Nanobody substitutions against a mycobacterial DUF1508 protein

The target is an 84-residue sequence, possibly a single domain, from a DUF1508 domain-containing protein of the Mycobacteriaceae.

Target sequence: MRLKGAKHVDYAMKCNKWYKLRPGDYTFTTWVGDDQLTYRVVRQQDGWLLSRKVAGAGLLILGAPAKTLSEAQAVAEADAEVGL

Starting nanobody: QVQLVESGGGSAQPGGSLRLSCAVSGSNFTIVFLGWFRQAPGKQRELVARIAASGGTTNYADSVKGRFTISRDNGWNTVYLQSNSLKPEDSAVYYCNVIVYDSSGGKAAAYWGQGTQVTVSS

Modelled complex:
């Protein structure tokens, strides 16, 4: 697969929980028990949309877009601590 | 800081109903999510129902859809779980949970109540 114009920002995984796939598109993967959770924060016209995917399950939208990237990311991290 | 106090638990017959309440108090936060989780002996804690403060989107566990309803008052001081058509498998300790965001500190945090027991006779 080819993603023209995509910016790959591959930091050492130990230093940054959030991985920037491209401008306005961030992901964070963690584990809650035996379940792998992947969070995605995507810029939209009305804010930053936070979604969560559990491996083998469908995508879940976690409410209306947040006003800032920092808020969406902080909420995702808190949601991961809460668990499924 | 945020404080959560659950009430409304107790015993019910199969097919019965209970209304759980959670009083939310504290200062210096904006509520993001309010919800209910439950844990039966020997099982992992699981989401029962959650409501997003922004937009009002609700999420329910498949096992309770159509039977349980999450709601809140206009001020977000209390969240409710109306639990209808109760089954023995609904027996668990029910926990109120909130995720808040403090924009001045740029932090989010989760808080939990102490739990309230729901027991549905077999």
């Amino acid at each position: 697969m080819r993603l023209k114009g995509a910016k790959h920002v591959d930091y050492a995984m130990k230093c940054n929980k959030w991985y920037k796939l491209r401008p306005g598109d961030y992901t964070f993967t963690t584990w809650v028990g035996d379940d792998q959770l992947t969070y995605r924060v995507v810029r939209q016209q009305d804010g930053w949309l936070l979604s969560r995917k559990v491996a083998g399950a469908g995508l879940l939208i976690l409410g209306a877009p947040a006003k800032t990237l920092s808020e969406a990311q902080a909420v995702a991290e808190a949601d991961a601590e809460v668990g499924l | 800081q945020v404080q959560l106090v659950e009430s409304g638990g107790g015993s019910a017959q199969p097919g019965g109903s209970l209304r759980l309440s959670c009083a939310v108090s504290g200062s210096n936060f904006t509520i993001v999510f309010l919800g209910w989780f439950r844990q039966a002996p020997g099982k992992q804690r699981e989401l029962v129902a959650r409501i997003a403060a922004s937009g009002g989107t609700t999420n329910y566990a498949d096992s309770v859809k159509g039977r349980f309803t999450i709601s809140r008052d206009n001020g977000w001081n209390t969240v409710y779980l109306q639990s209808n058509s109760l089954k023995p498998e609904d027996s668990a300790v029910y926990y109120c949970n909130v995720i808040v965001y403090d924009s001045s500190g740029g932090k989010a945090a989760a808080y939990w109540g102490q739990g309230t027991q729901v027991t549905v006779s077999s």

The site comprises a target helix running from about Glu71 to Val82, a loop from Leu60 to Ala64, the nearby Arg52 and the C-terminal tail. Every structure and binding outcome here is a computational prediction, with no experimental measurement behind it.

Numbering is sequential along each chain, not by an antibody scheme. Substituted residues always belong to the nanobody, and the residues they touch to the target. Each design is built on and compared with the current lead, initially the starting nanobody.

The first design pairs Ser54→Trp in CDR2 with Ala108→Leu in CDR3. Ser54 grazes target Gly63 and Ala64, while Ala108 rests on Ala74 and Val75. It ranks far worse, and no reliable complex emerges. Either larger side chain could crowd the target.

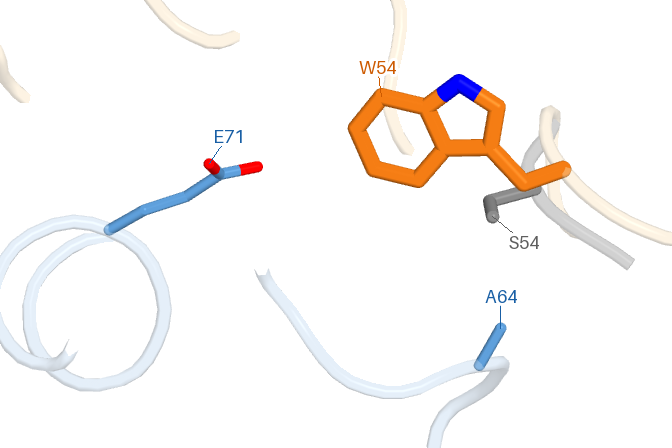
Ser54→Trp overlaid on the lead's pose near Ala64 and Glu71, with the old side chain gray, the new one orange and target residues blue. Dashes in these pictures mark polar contacts in a single prediction; only those that persist from model to model count as bonds in the text.

Next come Phe33→Trp, Arg50→Tyr, Gly55→Ser and Gly106→Tyr. Phe33, in CDR1, lies against Leu62 and Val75. Arg50, in CDR2, forms a salt bridge with Asp79, despite the like charge of target Arg52 nearby, and the glycines brush Ala64 and Ala74, respectively. Computed binding drops steeply, leaving the pose uncertain. Tyrosine cannot make that salt bridge, though the other substitutions may also contribute.

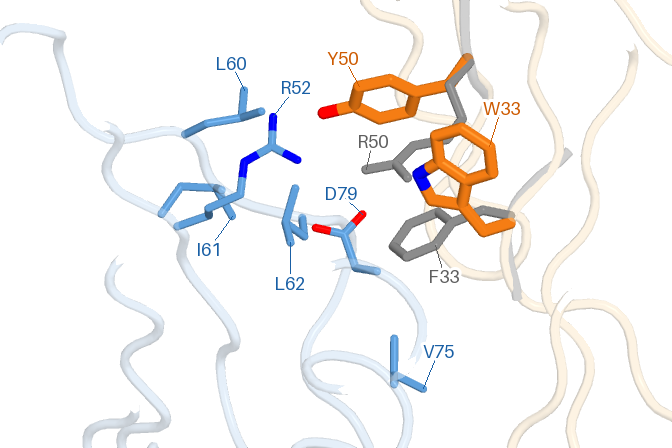
Phe33→Trp and Arg50→Tyr overlaid on the lead's pose near target Arg52, Leu62, Val75 and Asp79.

Asn97→Asp alters a CDR3 residue that sits against Val82. The design is predicted to bind more weakly. The pose shifts, Asp97 finds no steady partner, and framework Leu47 loses its backbone hydrogen bond with target Leu84. Since the shape hardly changes, the likely cause is a negative charge beside a nonpolar side chain on an already acidic helix.

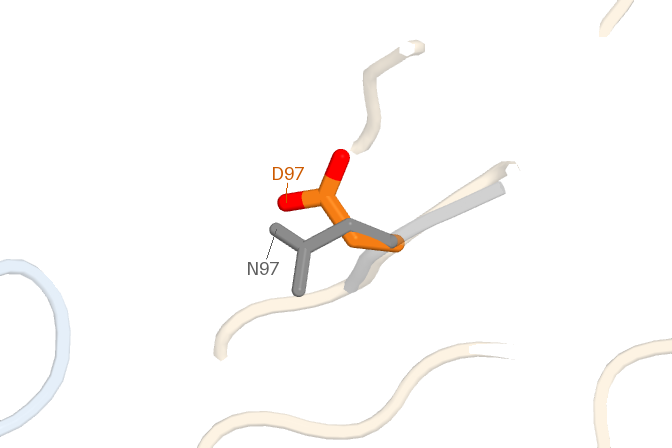
Asn97→Asp, with the old nanobody overlaid on the new pose and no target residue close enough to draw.

Another design combines Phe33→His, Ser54→Arg, Thr57→Arg and Tyr101→Asp. Phe33 covers Leu62 and Val75, Ser54 and Thr57 skim the target loop, and Tyr101 in CDR3 leans on Glu71 and Ala74. The set is predicted to destabilize the complex severely, and yields no dependable pose. Repulsion between Asp101 and target Glu71 is one possible contributor.

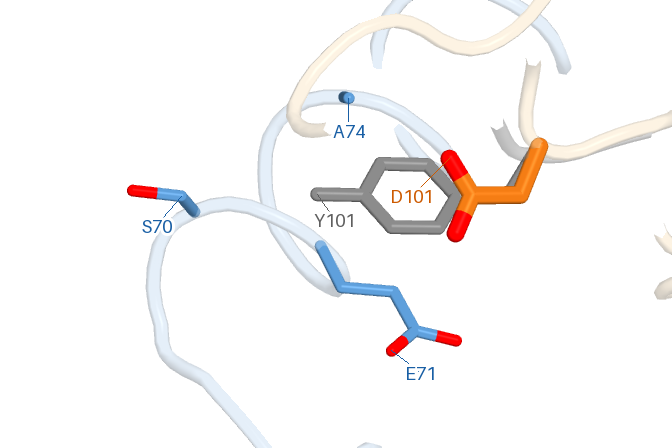
Tyr101→Asp overlaid on the lead's pose beside Ser70, Glu71 and Ala74.

Phe33→Arg, Ser54→Gln, Ile99→Arg and Tyr101→Arg revisit three of those positions and add CDR3's Ile99, which contacts Ala78, Asp79 and Val82. This design ranks far worse, without a trustworthy pose. Although arginines might seem suited to an acidic helix, here they replace side chains covering its nonpolar face, where burying charge is probably costly.

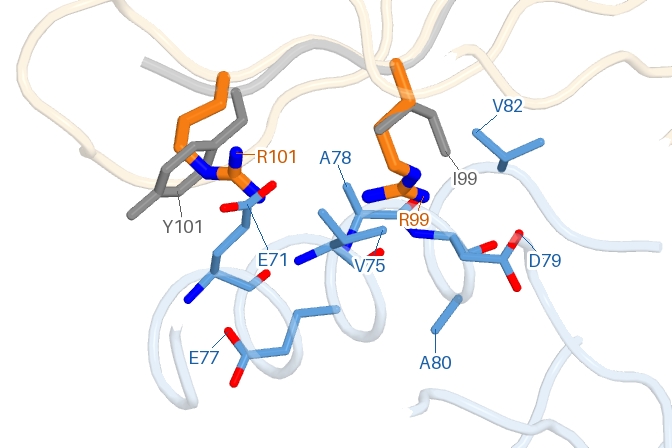
Ile99→Arg and Tyr101→Arg overlaid on the lead's pose along Glu71, Val75, Ala78, Asp79 and Val82.

Asn59→His changes a CDR2 residue resting on Leu60. Computed binding is essentially unchanged, so Asn59 stays. Histidine makes the same contact, suggesting that either polar side chain serves here.

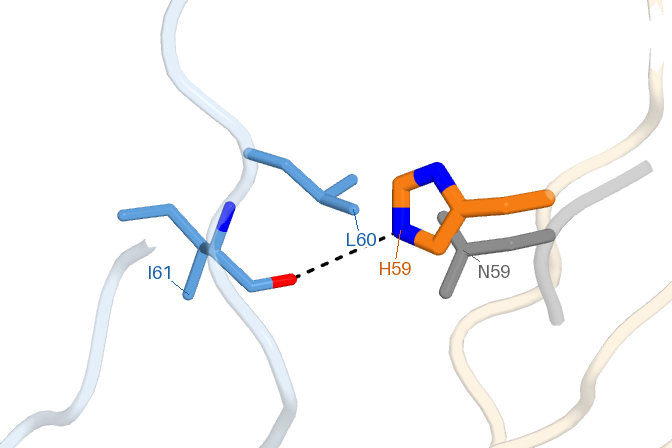
Asn59→His beside target Leu60 and Ile61.

Phe33→Ile and Ala52→Ile together replace the ring against Leu62 and Val75 and a CDR2 methyl group that just reaches Gly63. The design is predicted to bind more tightly and becomes the current lead. Both isoleucines contact Leu62, and nanobody Ser54 gains a hydrogen bond to the backbone of Ala64. Redistributing nonpolar bulk may let CDR2 settle against the loop, but neither substitution is tested alone.

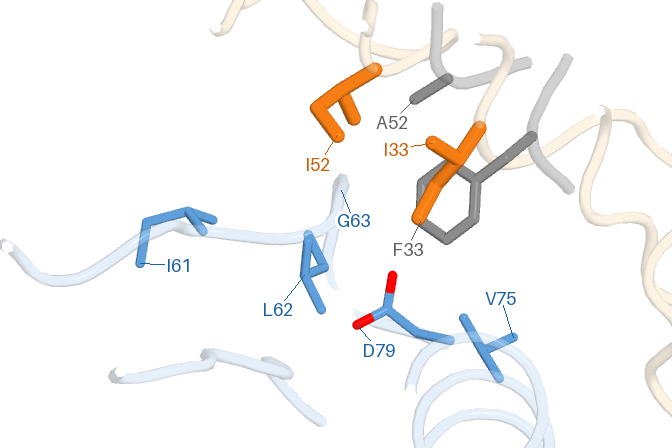
Phe33→Ile and Ala52→Ile near target Leu62, Gly63, Val75 and Asp79.

Gly55→Thr adds a side chain at a CDR2 position that now has no steady target contact. Computed binding goes up, and the substitution is carried forward. Thr55 nestles against Gly63 and Ala64, whose small size probably leaves room for a short, branched neighbor.

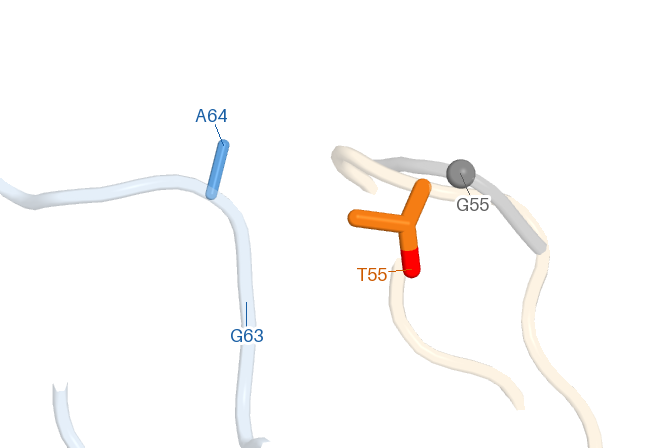
Gly55→Thr next to target Gly63 and Ala64.

The next design carries Ile52→Phe, Thr57→Asp, Gly105→Ser and Ala110→Pro. Ile52 contacts Leu62, Thr57 and Gly105 have no lasting partners, and Ala110 in CDR3 grazes Ala78 and Val82. It ranks better, and all four enter the current lead. Phe52 spans Leu60 and Leu62, and Pro110 fits against Ala78, Glu81 and Val82, while Asp57 and Ser105 make no steady contact. Elsewhere, Ser54 gains packing on Ala64 and Asn59 on Leu60, as Ile33 loosens from Leu62. The two rings plausibly help by covering more nonpolar surface, though their contributions cannot be separated.

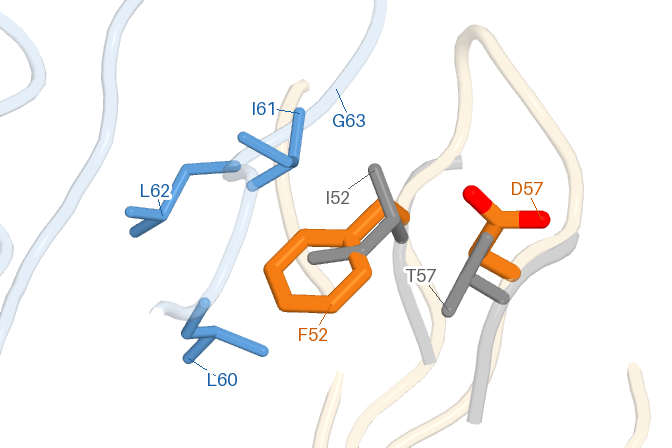
Ile52→Phe and Thr57→Asp beside the target loop from Leu60 to Gly63.

Ala109→Ile enlarges a CDR3 residue at the edge of Ala78. The ranking holds about level, and Ala109 remains. Isoleucine still only brushes Ala78, and neighboring Pro110 loses its packing there, so the added bulk seems to buy nothing.

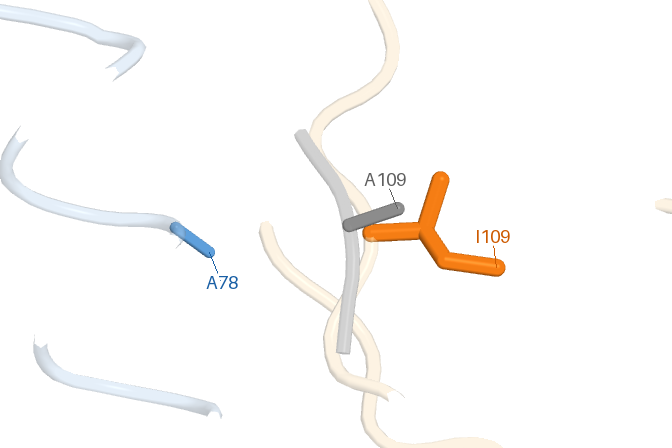
Ala109→Ile near target Ala78.

Tyr101→Trp swaps the ring lying against Glu71. Predicted binding stays much the same, and the current lead keeps tyrosine. Tryptophan reaches Ala74 as well, so the position appears to tolerate a larger ring without rewarding it.

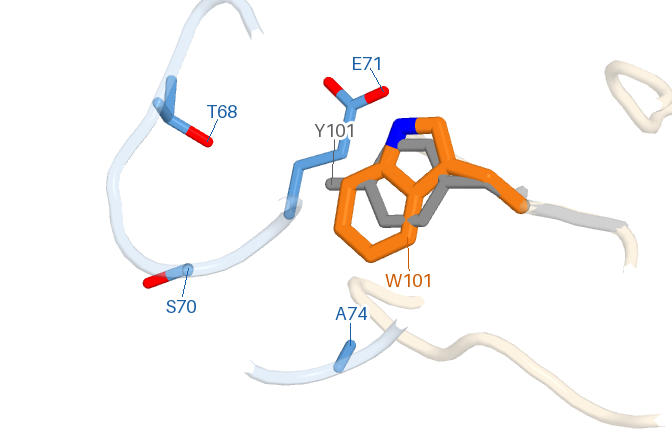
Tyr101→Trp near target Thr68, Glu71 and Ala74.

Ile33→Leu, Arg50→Tyr, Phe52→Met and Gly106→Gln come together. Ile33 lightly touches Leu62, Val75 and Asp79, Arg50 pairs with Asp79, Phe52 covers Leu60 and Leu62, and Gly106 skims Ala74. The design is predicted to bind far more weakly, with no credible pose. Both designs containing Tyr50 fare this way, which hints that the salt bridge matters, although losing the Phe52 ring could also hurt.

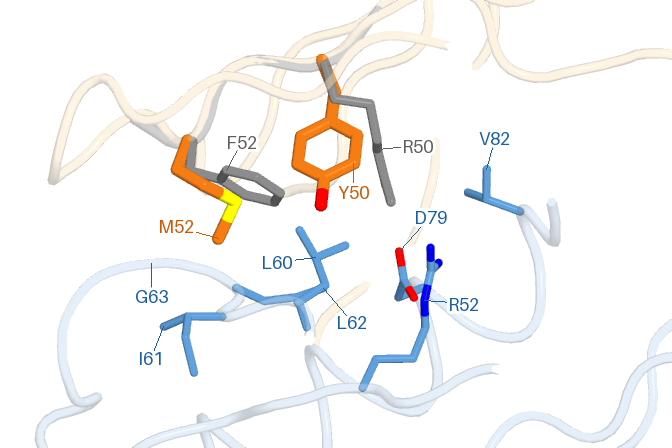
Phe52→Met and Arg50→Tyr overlaid on the lead's pose near target Arg52, Leu60, Leu62 and Asp79.

Val32→Phe, Ile33→Tyr, Asn59→Arg and Ala108→Trp all add size. Val32 in CDR1 meets Val75, with Ile33 loosely alongside; Asn59 meets Leu60, and Ala108 meets Ala74 and Val75. Computed binding falls sharply, and the pose is unresolved. Three new rings around Val75 may be more than the interface can hold.

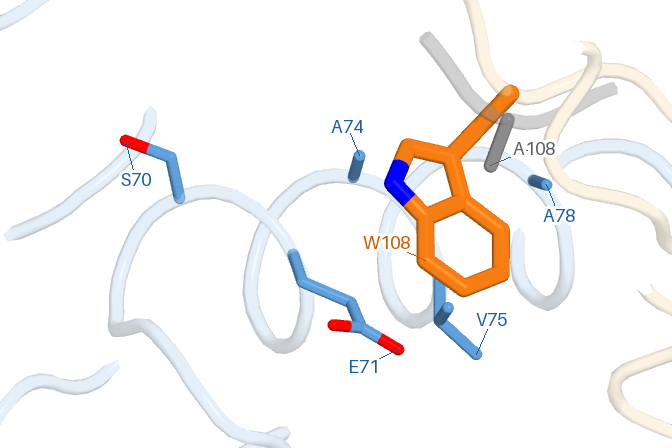
Ala108→Trp overlaid on the lead's pose beside Glu71, Ala74, Val75 and Ala78.

Ser54→Thr and Ile99→Leu alter the residue hydrogen-bonded to Ala64 and the one covering Ala78, Asp79 and Val82. The pair ranks worse. Thr54 preserves both the bond and the packing, whereas Leu99 trades Val82 for Val75. That points tentatively to leucine's different branching, although the threonine cannot be excluded.

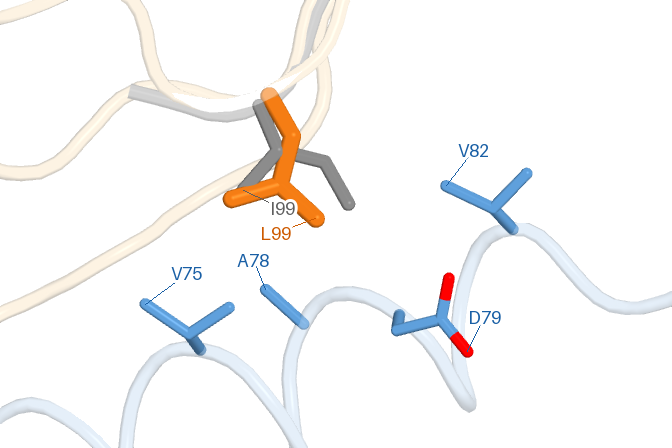
Ile99→Leu among target Val75, Ala78, Asp79 and Val82.

Ser54→Arg and Pro110→Ala replace the hydroxyl bonded to Ala64 and the ring against Ala78, Glu81 and Val82. They are predicted to destabilize the complex. Arg54 still touches Ala64 but lacks the hydrogen bond, and Ala110 only grazes Ala78 and Val82. Either loss could outweigh a new contact between Phe52 and target Gly63.

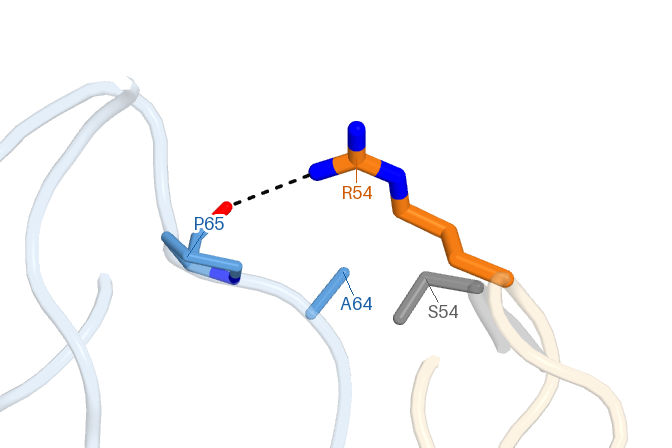
Ser54→Arg near Ala64 and Pro65, with the old nanobody overlaid on the new pose.

Ile33→Val, Ser54→Arg, Ile99→Thr and Tyr101→Phe change Ile33's light contacts, Ser54's bond to Ala64, Ile99's hold on the helix and Tyr101's contact with Glu71. Computed binding goes down a long way. The pose shifts: Val33 has no steady contact, Arg54 lacks the hydrogen bond, Thr99 scarcely reaches Ala78 and Val82, and both Phe52 and Asn59 come off Leu60. Phe101 does contact Glu71 and Ala74, but weakening the hold on loop and helix together probably dominates.

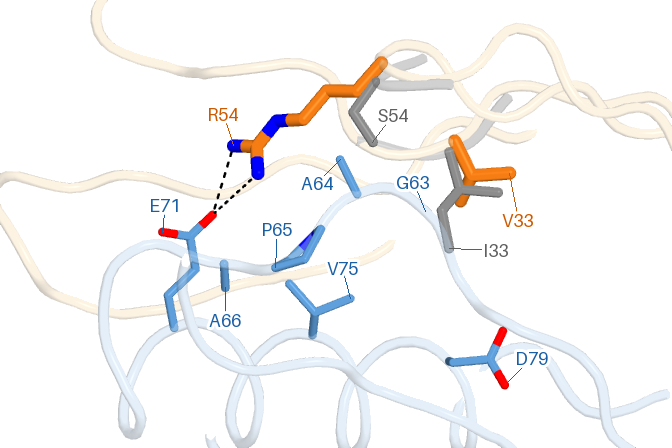
Ser54→Arg and Ile33→Val near target Gly63, Ala64, Val75 and Asp79.

The best design overall is the current lead, carrying Phe33→Ile, Ala52→Phe, Gly55→Thr, Thr57→Asp, Gly105→Ser and Ala110→Pro. It ranks far better than the starting nanobody, and its interface is predicted with confidence.

Final sequence: QVQLVESGGGSAQPGGSLRLSCAVSGSNFTIVILGWFRQAPGKQRELVARIFASTGDTNYADSVKGRFTISRDNGWNTVYLQSNSLKPEDSAVYYCNVIVYDSSSGKAAPYWGQGTQVTVSS

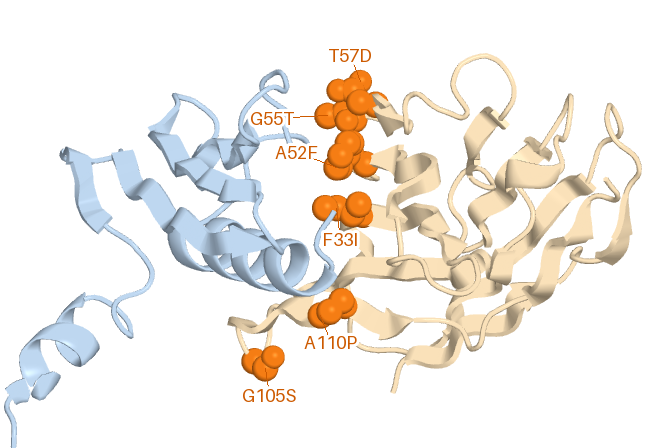
The final complex, with the target pale blue, the nanobody pale orange and side chains that differ from the start as orange spheres.

On the target's loop, the predictions favor a nonpolar side chain at nanobody position 52, with phenylalanine covering Leu60 and Leu62, and short hydroxyl-bearing residues at 54 and 55 against Gly63 and Ala64. Thr55 is the only gain isolated to one substitution.

On the helix, they favor close nonpolar packing: nanobody Val32 and Ala108 at Val75, and Ile99 and Pro110 across Ala78 and Val82. Framework Phe37 and Trp112 and a neutral Asn97 also surround Val82, whose backbone hydrogen-bonds to nanobody Arg45. Arg50 supplies the salt bridge to target Asp79, and an aromatic ring at 101 lies on Glu71.

Positions 59, 101 and 109 tolerate the single substitutions tried, with no predicted gain. The predictions argue against a negative charge at 97 and, less firmly because these changes come in groups, against replacing Arg50 or Ile99, putting long side chains at 54, or crowding bulk around target Val75.